# Side-chain swaps in a nanobody designed against acyl carrier protein

The target is a bacterial acyl carrier protein.

Target sequence: MTKEELEEWIVQRVARELSVPPDHIDVSIPLAGLGLDSAQAVALTGELEDLLKRRISPTVVYEHPTISRLAAHLAAVEEPEPGR

Starting nanobody, numbered sequentially along the chain: QVQLVESGGGLVQAGGSLKVSCAASGRTFGIIETAWFRQAPGKEREFVSGINYSGKTNYADSVKGRFTISRDNTKNTVSLQMDSLKPEDTAVYYCAAIVNTAEDPDDKDYDTYWGQGTQVTVSS

Backbone model:
Amino acid sequence: MTKEELEEWIVQRVARELSVPPDHIDVSIPLAGLGLDSAQAVALTGELEDLLKRRISPTVVYEHPTISRLAAHLAAVEEPEPGR
Amino acid sequence: QVQLVESGGGLVQAGGSLKVSCAASGRTFGIIETAWFRQAPGKEREFVSGINYSGKTNYADSVKGRFTISRDNTKNTVSLQMDSLKPEDTAVYYCAAIVNTAEDPDDKDYDTYWGQGTQVTVSS
């Protein structure tokens, strides 16, 4: 998925969690600043694992804490690296 | 800039208790969330517990009911009380903080700071 597709998916998911319209979600502020707690943010990584069919460390939401940075990072990290 | 220093690690017998602390210094008013992670040898770093700006706490299933996170805003310290410790809790414990580092008030420039870790060893 592209950065733009991931960003939109995450925006829709966060908007649903917070019960707000998607266009109220600022992709440039951290998930914590939007009102998600750590458990909700970590749960989001599990949902992204299912979407992208790859392992995603729960630290990723702390290393890339905004929707924009998270989407950019996940789009840049392509396929799993077998035999790494 | 924010610096995080963990302390309170050590050796404890299974069933025992230990408290680790994460002291923040520098631009601590920009901290919006603090969390504990741990990493055992040969394993990925895993989430343990977090506390957000509003004081809401959360825990990984593996530690729920045994660990308690708390924050002391007067000392800029986040602590993790670890009770009923098991050998599988043996790890280096790291704290992490999400901080708004923007110099310009119109900018949003968030970054994540990590401490260097404190070793917790639980013997059987």

All structures and binding effects described here come from prediction rather than measurement.

## Glutamate 33 to glutamine, alanine 35 to leucine, asparagine 58 to histidine

Prediction places this mutant below the starting design, which remains the incumbent, the best design so far. In the starting binder, Glu33 of CDR1 hydrogen-bonds to target Ser38 and Tyr62, Ala35 rests against that tyrosine, and Asn58 of CDR2 bonds to the backbone of target Ala39. The mutant cannot be positioned reliably, so its contacts are unknown and no single swap can be blamed.

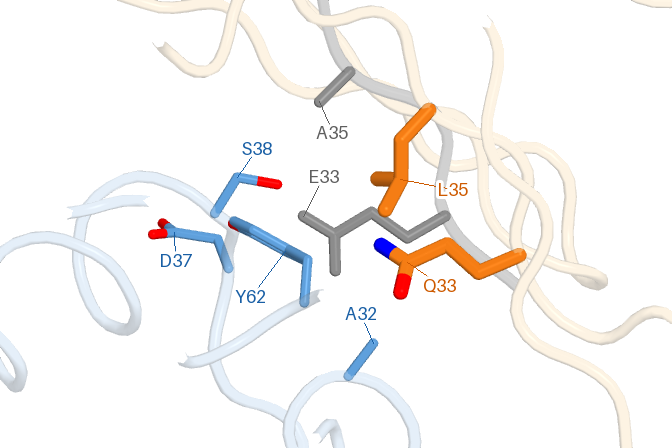
The swaps to Gln33 and Leu35 near target Ala32, Asp37, Ser38 and Tyr62, with old side chains gray, new ones orange and target residues blue. Here and below, any dashes link polar atoms that lie close in one sampled model; the discussion ignores those that don't recur across predictions.

## Glycine 50 to asparagine, asparagine 58 to proline, aspartate 111 to leucine

This variant loses predicted affinity and is set aside. Binder Gly50 in CDR2 and Asp111 in CDR3 only graze target Ser38 and Arg69, respectively, while Asn58 sits against target Ser38 and Ala39. Proline cannot reproduce asparagine's side-chain hydrogen bonding and may distort the backbone, although no dependable model of the mutant confirms this.

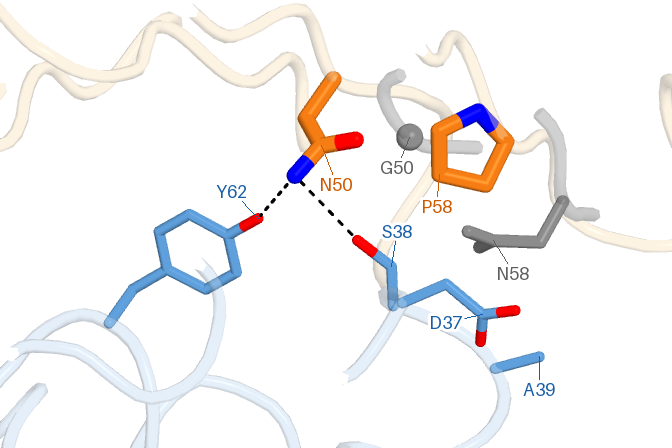
The swaps to Pro58 and Asn50 near target Asp37, Ser38, Ala39 and Tyr62.

## Isoleucine 51 to valine

Swapping isoleucine 51 to valine seems not to matter for predicted binding, and the incumbent stays. Binder Ile51, in CDR2, scarcely reaches target Ser38. The mutant's placement is uncertain, but valine keeps the branched, hydrophobic character and presumably removes little that the target touches.

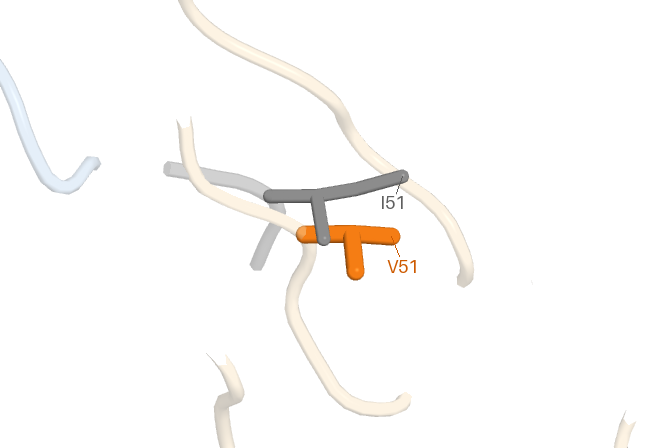
Isoleucine 51 to valine, with no target residue near enough to be drawn.

## Lysine 108 to arginine

Modelling puts lysine 108 to arginine level with the incumbent, so the swap is not kept. Binder Lys108, in CDR3, forms a salt bridge with target Asp26 and lies against Ile29. Arginine is also long and positively charged and could play both roles, though its actual contacts are unresolved.

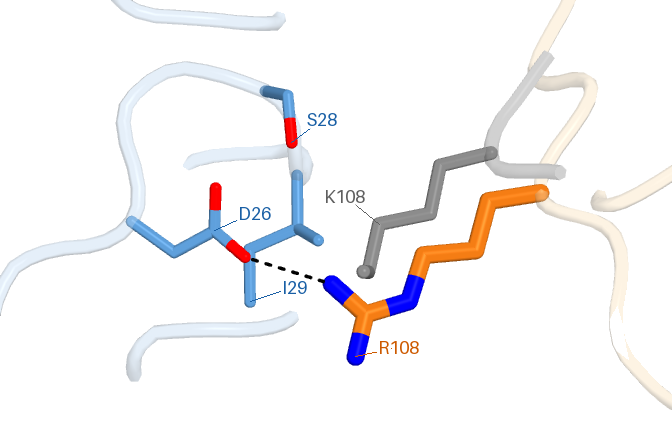
Lysine 108 to arginine beside target Asp26, Ser28 and Ile29.

## Glycine 50 to histidine

The glycine 50 to histidine mutant is expected to lose affinity and is dropped. Binder Gly50 has no side chain and just brushes target Ser38. No trustworthy complex emerges with histidine, but a reasonable inference is that this position lacks room for a ring.

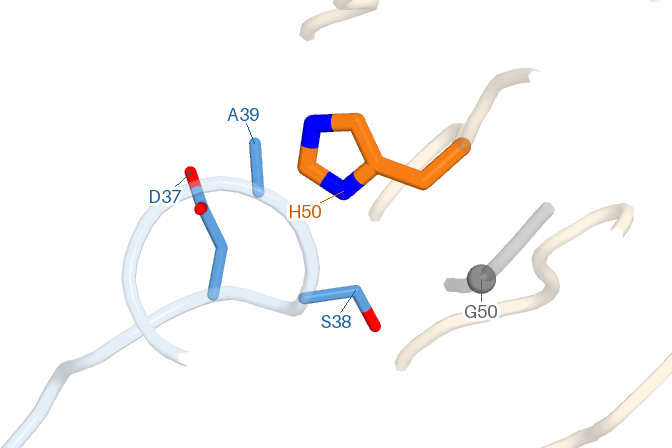
Glycine 50 to histidine facing target Asp37, Ser38 and Ala39.

## Glutamate 33 to proline, alanine 35 to serine, tyrosine 110 to leucine

Together these swaps seem to hurt modelled binding, and none is retained. In the incumbent, Tyr110 of CDR3 lies on target Ile29 and Pro30 while its backbone hydrogen-bonds to target Arg69. Leucine offers less flat surface, and proline lacks the carboxylate that binder Glu33 presents to target Ser38 and Tyr62. Either loss could matter, as could the added polarity at position 35, but the mutant's geometry is undetermined.

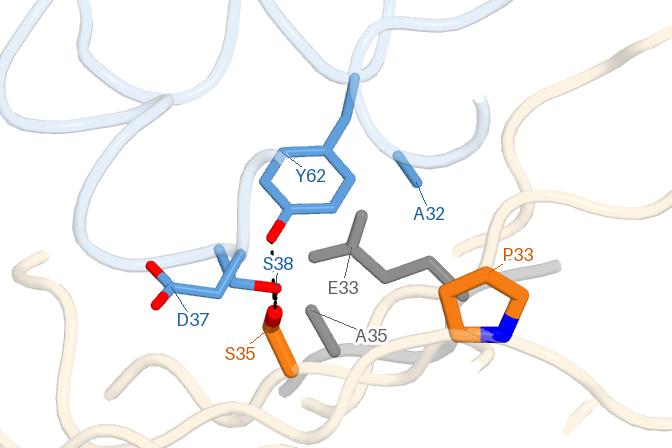
The swaps to Pro33 and Ser35 near target Ala32, Asp37, Ser38 and Tyr62.

## Lysine 108 to leucine, tyrosine 110 to isoleucine, threonine 112 to glutamine

The calculation ranks this CDR3 mutant below the incumbent, which stands. The binder gives up the charge that pairs with target Asp26 and the ring that covers target Ile29 and Pro30. It also replaces Thr112, which touches target Tyr62 and hydrogen-bonds to its backbone. The new contacts are unclear, and these possible costs cannot be separated.

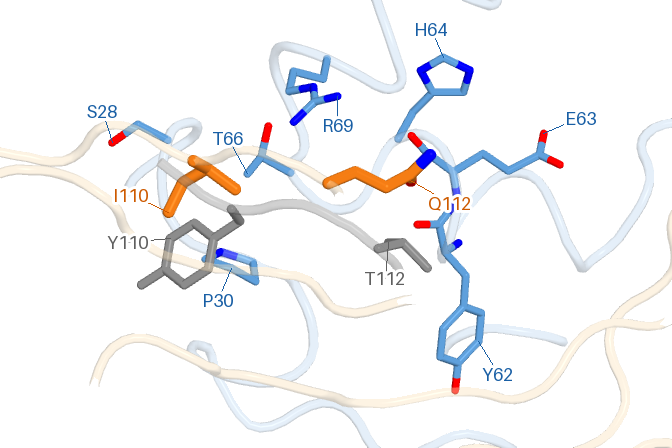
The swaps to Ile110 and Gln112 among target residues including Pro30, Tyr62, Glu63 and Arg69.

## Glutamate 33 to lysine, isoleucine 51 to lysine, tyrosine 110 to histidine

Computed affinity falls for this variant, and it is discarded. Lysine cannot accept hydrogen bonds from target Ser38 and Tyr62 as binder Glu33 can. Lys51 puts a charge at a formerly hydrophobic position, and His110 offers target Ile29 and Pro30 a smaller ring. With no reliable bound structure, each remains only a candidate cause.

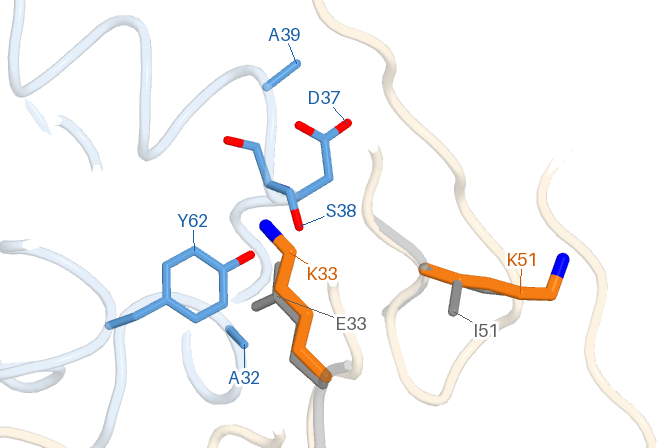
The swaps to Lys33 and Lys51, overlaid on the incumbent's pose, near target Ala32, Asp37, Ser38, Ala39 and Tyr62.

## Glutamate 33 to aspartate, lysine 56 to arginine, aspartate 111 to glycine

This combination seems to help predicted binding, and all three swaps pass into a new incumbent. Binder Asp33 still touches target Ala32 and hydrogen-bonds to Tyr62, although in this model the shorter acid loses the contacts with target Ser38. In CDR2, Arg56 preserves the salt bridge that lysine makes to target Asp37. Gly111 has no persistent contact, where aspartate only skims target Arg69. These contacts do not explain the gain, which belongs to the set as a whole.

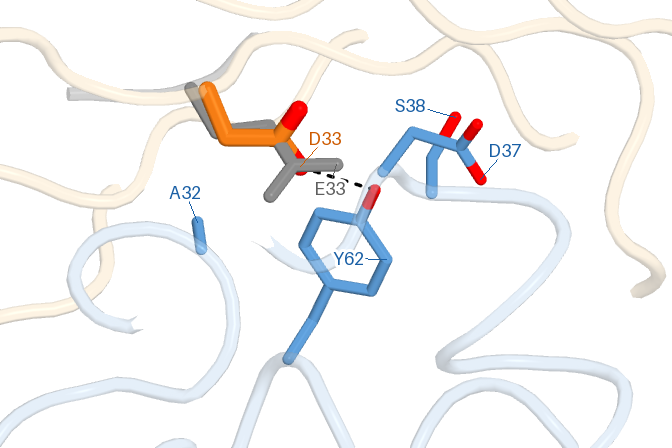
Glutamate 33 to aspartate beside target Ala32, Asp37, Ser38 and Tyr62.

## Isoleucine 32 to methionine

Prediction places isoleucine 32 to methionine below the incumbent, so isoleucine stays. Binder Ile32, in CDR1, leans on the ring of target Pro30. Methionine's placement is uncertain, but its longer, more flexible chain may fit this small nonpolar surface less well.

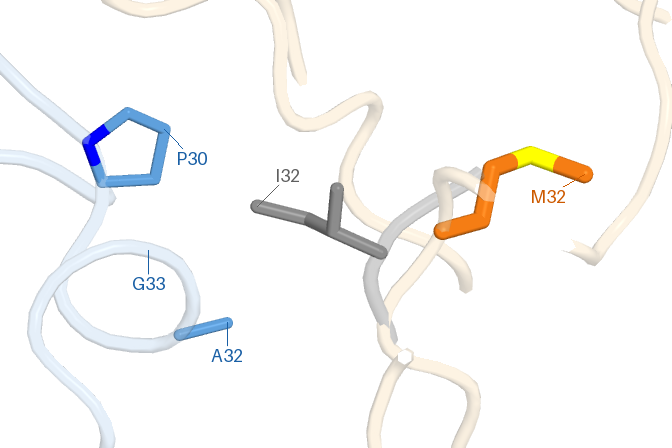
Isoleucine 32 to methionine near target Pro30, Ala32 and Gly33.

## Isoleucine 32 to valine, asparagine 58 to lysine, lysine 108 to threonine

This mutant loses modelled affinity and is not carried forward. In the incumbent, Ile32 meets target Pro30, Asn58 now lies against target Asp37 and Ala39 without a hydrogen bond, and Lys108 now rests on target Ser28. Valine and threonine may fall short of their partners, and lysine may be too long for position 58, but no convincing complex is available to check.

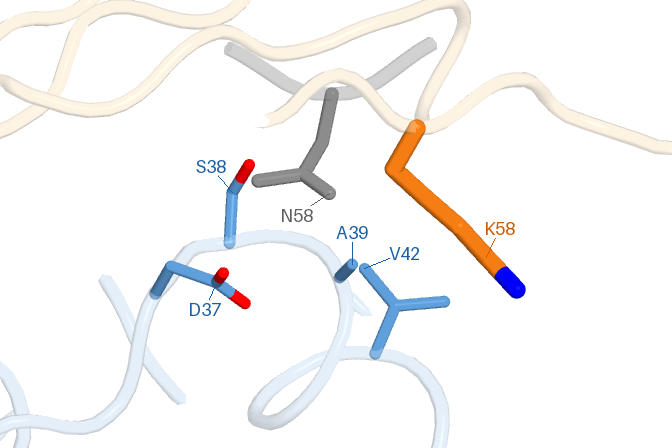
Asparagine 58 to lysine near target Asp37, Ser38, Ala39 and Val42.

## Isoleucine 32 to leucine, glycine 50 to proline, tyrosine 53 to phenylalanine

These swaps seem to hurt predicted binding severely, and the incumbent is unchanged. Leucine alters the shape presented to target Pro30, while binder Tyr53, in CDR2, has only a glancing contact with target Ala32 to lose. Proline may crowd or strain position 50, consistent with the histidine result. The mutant's arrangement is unresolved, however, and no swap is isolated.

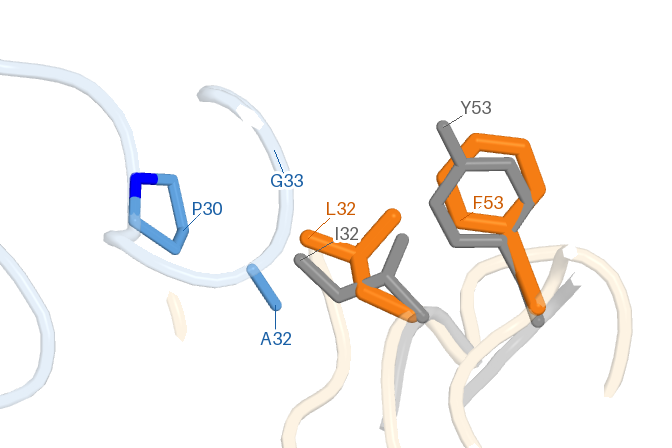
The swaps to Leu32 and Phe53 near target Pro30, Ala32 and Gly33.

## Asparagine 58 to serine, aspartate 106 to glycine, lysine 108 to glutamine

Modelling puts this mutant far above the incumbent, which it replaces with all three swaps. Binder Ser58 keeps asparagine's contacts with target Asp37 and Ala39 and adds hydrogen bonds to the backbone of target Ser38 and Ala39. Gln108 hydrogen-bonds to target Ser28, which lysine merely touches. Position 106, in CDR3, has no lasting contact before or after, and framework Phe37 gains one with target Pro58.

Backbone groups near the start of a helix often lack partners, and a small hydroxyl can approach them closely. The new hydrogen bonds are thus a plausible source of the gain, though their individual shares are unknown.

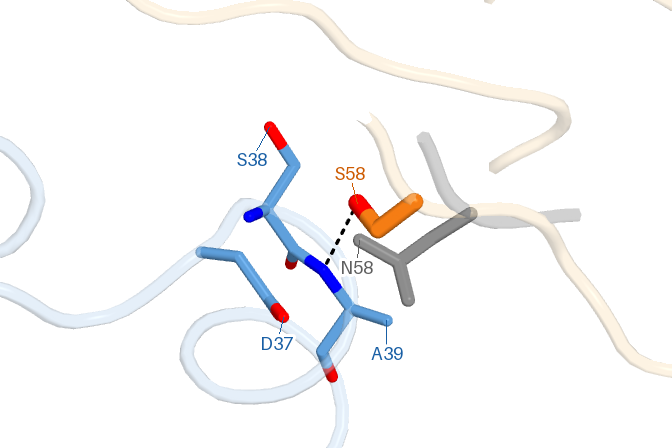
Asparagine 58 to serine beside target Asp37, Ser38 and Ala39.

## Aspartate 33 to leucine

The aspartate 33 to leucine variant suffers a large loss of predicted affinity and is rejected. In the current incumbent, Asp33 hydrogen-bonds to both target Ser38 and Tyr62 and touches target Ala32. Leucine has a similar branched outline but no polar side-chain atoms. Although its contacts are unknown, the comparison suggests that the two target hydroxyls need a hydrogen-bond acceptor.

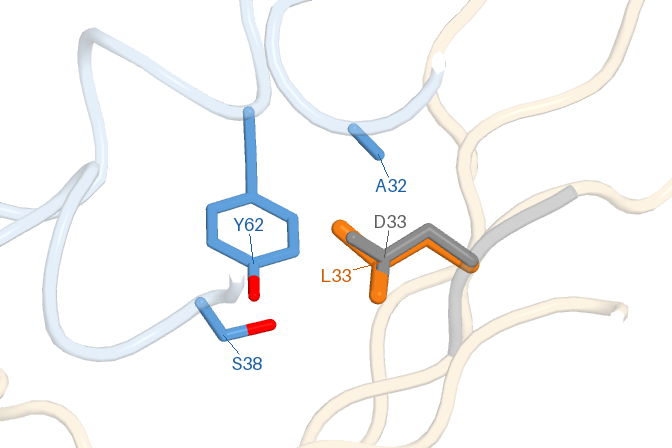
Aspartate 33 to leucine facing target Ala32, Ser38 and Tyr62.

## Aspartate 33 to tyrosine, isoleucine 51 to tyrosine, threonine 112 to lysine

This set seems to weaken computed binding greatly and is left behind. A bulky ring replaces the binder carboxylate that bridges target Ser38 and Tyr62, and another replaces the peripheral Ile51. Lysine supplants Thr112, which contacts target Tyr62 and Glu63. The mutant cannot be placed with confidence; losing Asp33 might be enough, but the other swaps may contribute.

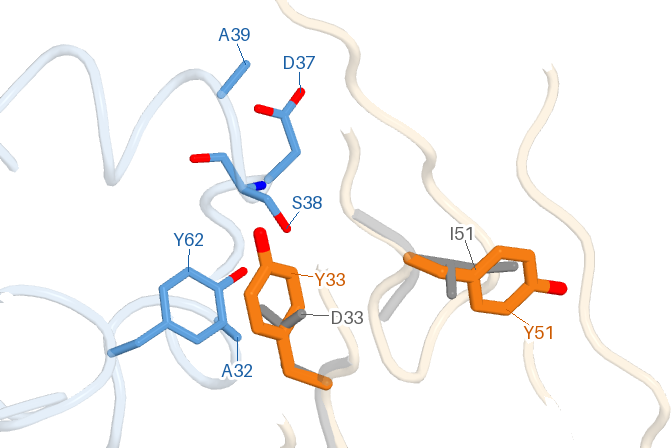
The swaps to Tyr33 and Tyr51, overlaid on the incumbent's pose, near target Ala32, Asp37, Ser38, Ala39 and Tyr62.

## Threonine 112 to asparagine

The calculation ranks threonine 112 to asparagine above the incumbent, and this mutant takes over. Binder Asn112 lies against target Tyr62 and Glu63, as threonine does, but lacks the hydrogen bond to the Tyr62 backbone. The gain belongs to this swap alone, yet the contacts do not account for it. That particular hydrogen bond appears dispensable.

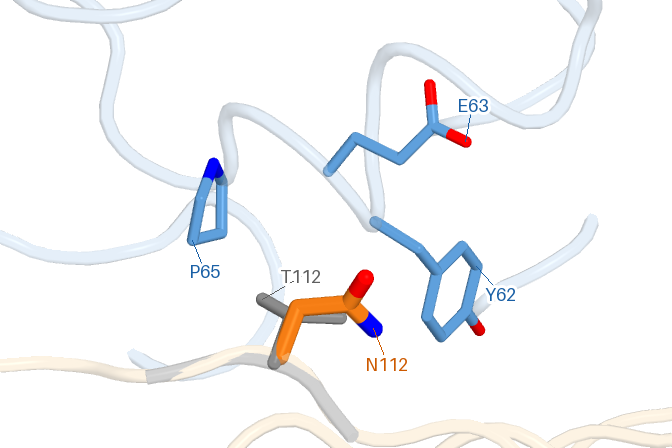
Threonine 112 to asparagine beside target Tyr62, Glu63 and Pro65.

## Glutamine 108 to leucine, tyrosine 110 to phenylalanine, asparagine 112 to valine

Expected affinity drops sharply for this variant, and the incumbent holds. Binder Leu108 touches target Ser28 and Ile29 without glutamine's hydrogen bond. Phe110 still covers target Ile29 and Pro30, but its backbone no longer bonds to target Arg69. Val112 stays on target Tyr62 and trades Glu63 for Pro65.

Elsewhere, binder Glu44 gains contact with target Arg55, while binder Phe37 leaves target Pro58 and binder Arg56 loses a hydrogen bond to the backbone of target Gly35. Added hydrophobicity apparently fails to repay the lost polar contacts.

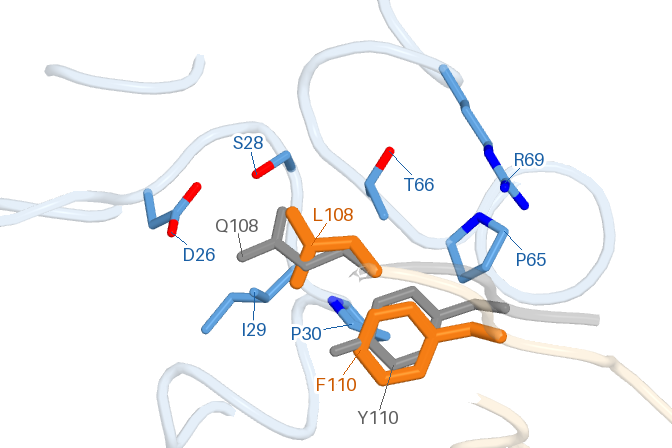
The swaps to Phe110 and Leu108 among target residues including Ser28, Ile29, Pro30 and Arg69.

## Aspartate 33 to valine

Swapping aspartate 33 to valine seems to do great harm to predicted binding, so aspartate remains. Valine's side chain cannot hydrogen-bond to target Ser38 or Tyr62. The bound geometry is again uncertain, but agreement with the leucine mutant points to lost polarity more than excess size.

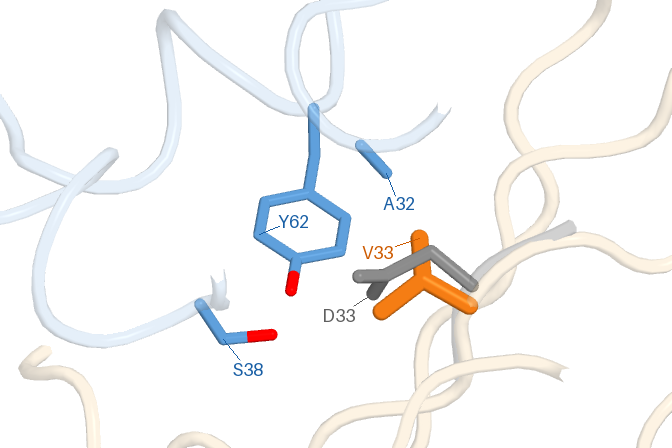
Aspartate 33 to valine facing target Ala32, Ser38 and Tyr62.

## Serine 58 to asparagine, glutamine 108 to aspartate, glycine 111 to aspartate

Prediction places this mutant far below the incumbent, and it is not adopted. Binder Asn58 keeps the hydrogen bond to the backbone of target Ala39 but not the one to Ser38. Asp108 loses glutamine's hold on target Ser28 and Ile29, and position 111 remains without a stable partner. Binder Arg56 also loses its bond to target Gly35. These losses probably contribute, and two added negative charges may be unwelcome near an acidic target.

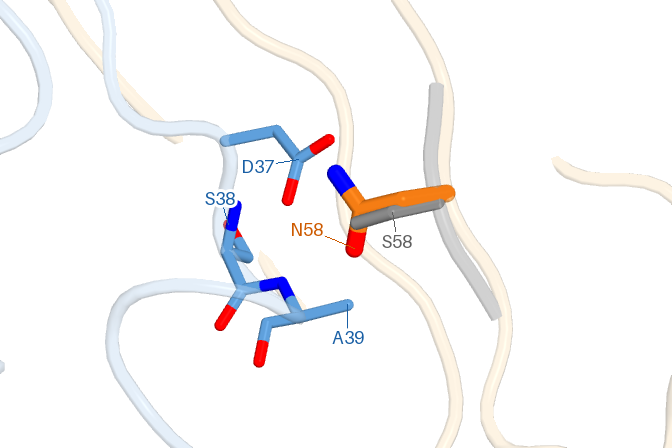
Serine 58 to asparagine beside target Asp37, Ser38 and Ala39.

## The resulting design

The best design overall is the incumbent established by threonine 112 to asparagine. It carries Asp33, Arg56, Ser58, Gly106, Gln108, Gly111 and Asn112, has a confidently modelled interface, and is predicted to bind far better than the starting nanobody.

Final sequence: QVQLVESGGGLVQAGGSLKVSCAASGRTFGIIDTAWFRQAPGKEREFVSGINYSGRTSYADSVKGRFTISRDNTKNTVSLQMDSLKPEDTAVYYCAAIVNTAEDPGDQDYGNYWGQGTQVTVSS

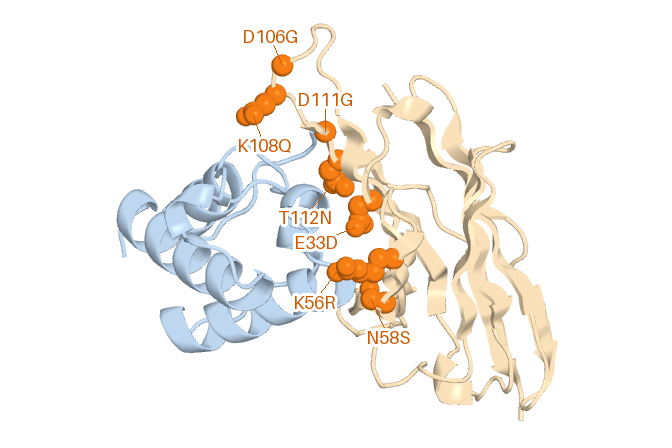
The whole final complex, with the target pale blue, the binder pale orange and side chains that differ from the start as orange spheres.

## What the target wants from a binder

The predictions favor compact polar side chains around target Ser38. The clearest case is binder position 33, where aspartate bridges target Ser38 and Tyr62. At position 58 they favor serine, which reaches the backbone of target Ser38 and Ala39. Glutamine at 108 bonds to target Ser28, and arginine at 56 meets target Gly35 and Asp37. Support for these last three, as for the glycines at 106 and 111, comes only from combined swaps, whereas asparagine at 112 improves predicted binding by itself.

Nonpolar contacts surround these hydrogen bonds. The favored design keeps branched Ile32 and aromatic Tyr110 on target Pro30, and Ala35, Phe37 and Ile98 around target Tyr62. The framework, which no swap tests, also sets Phe47 against target Ser38, Ala39 and Val42, places Arg45 and Trp114 on target Thr59, and pairs Glu44 with target Arg55.

The predictions disfavor hydrophobic residues at binder position 33, methionine at 32 and added bulk at Gly50. They also weigh against making positions 108, 110 and 112 more hydrophobic together, and against combining acids at 108 and 111 with a return to Asn58.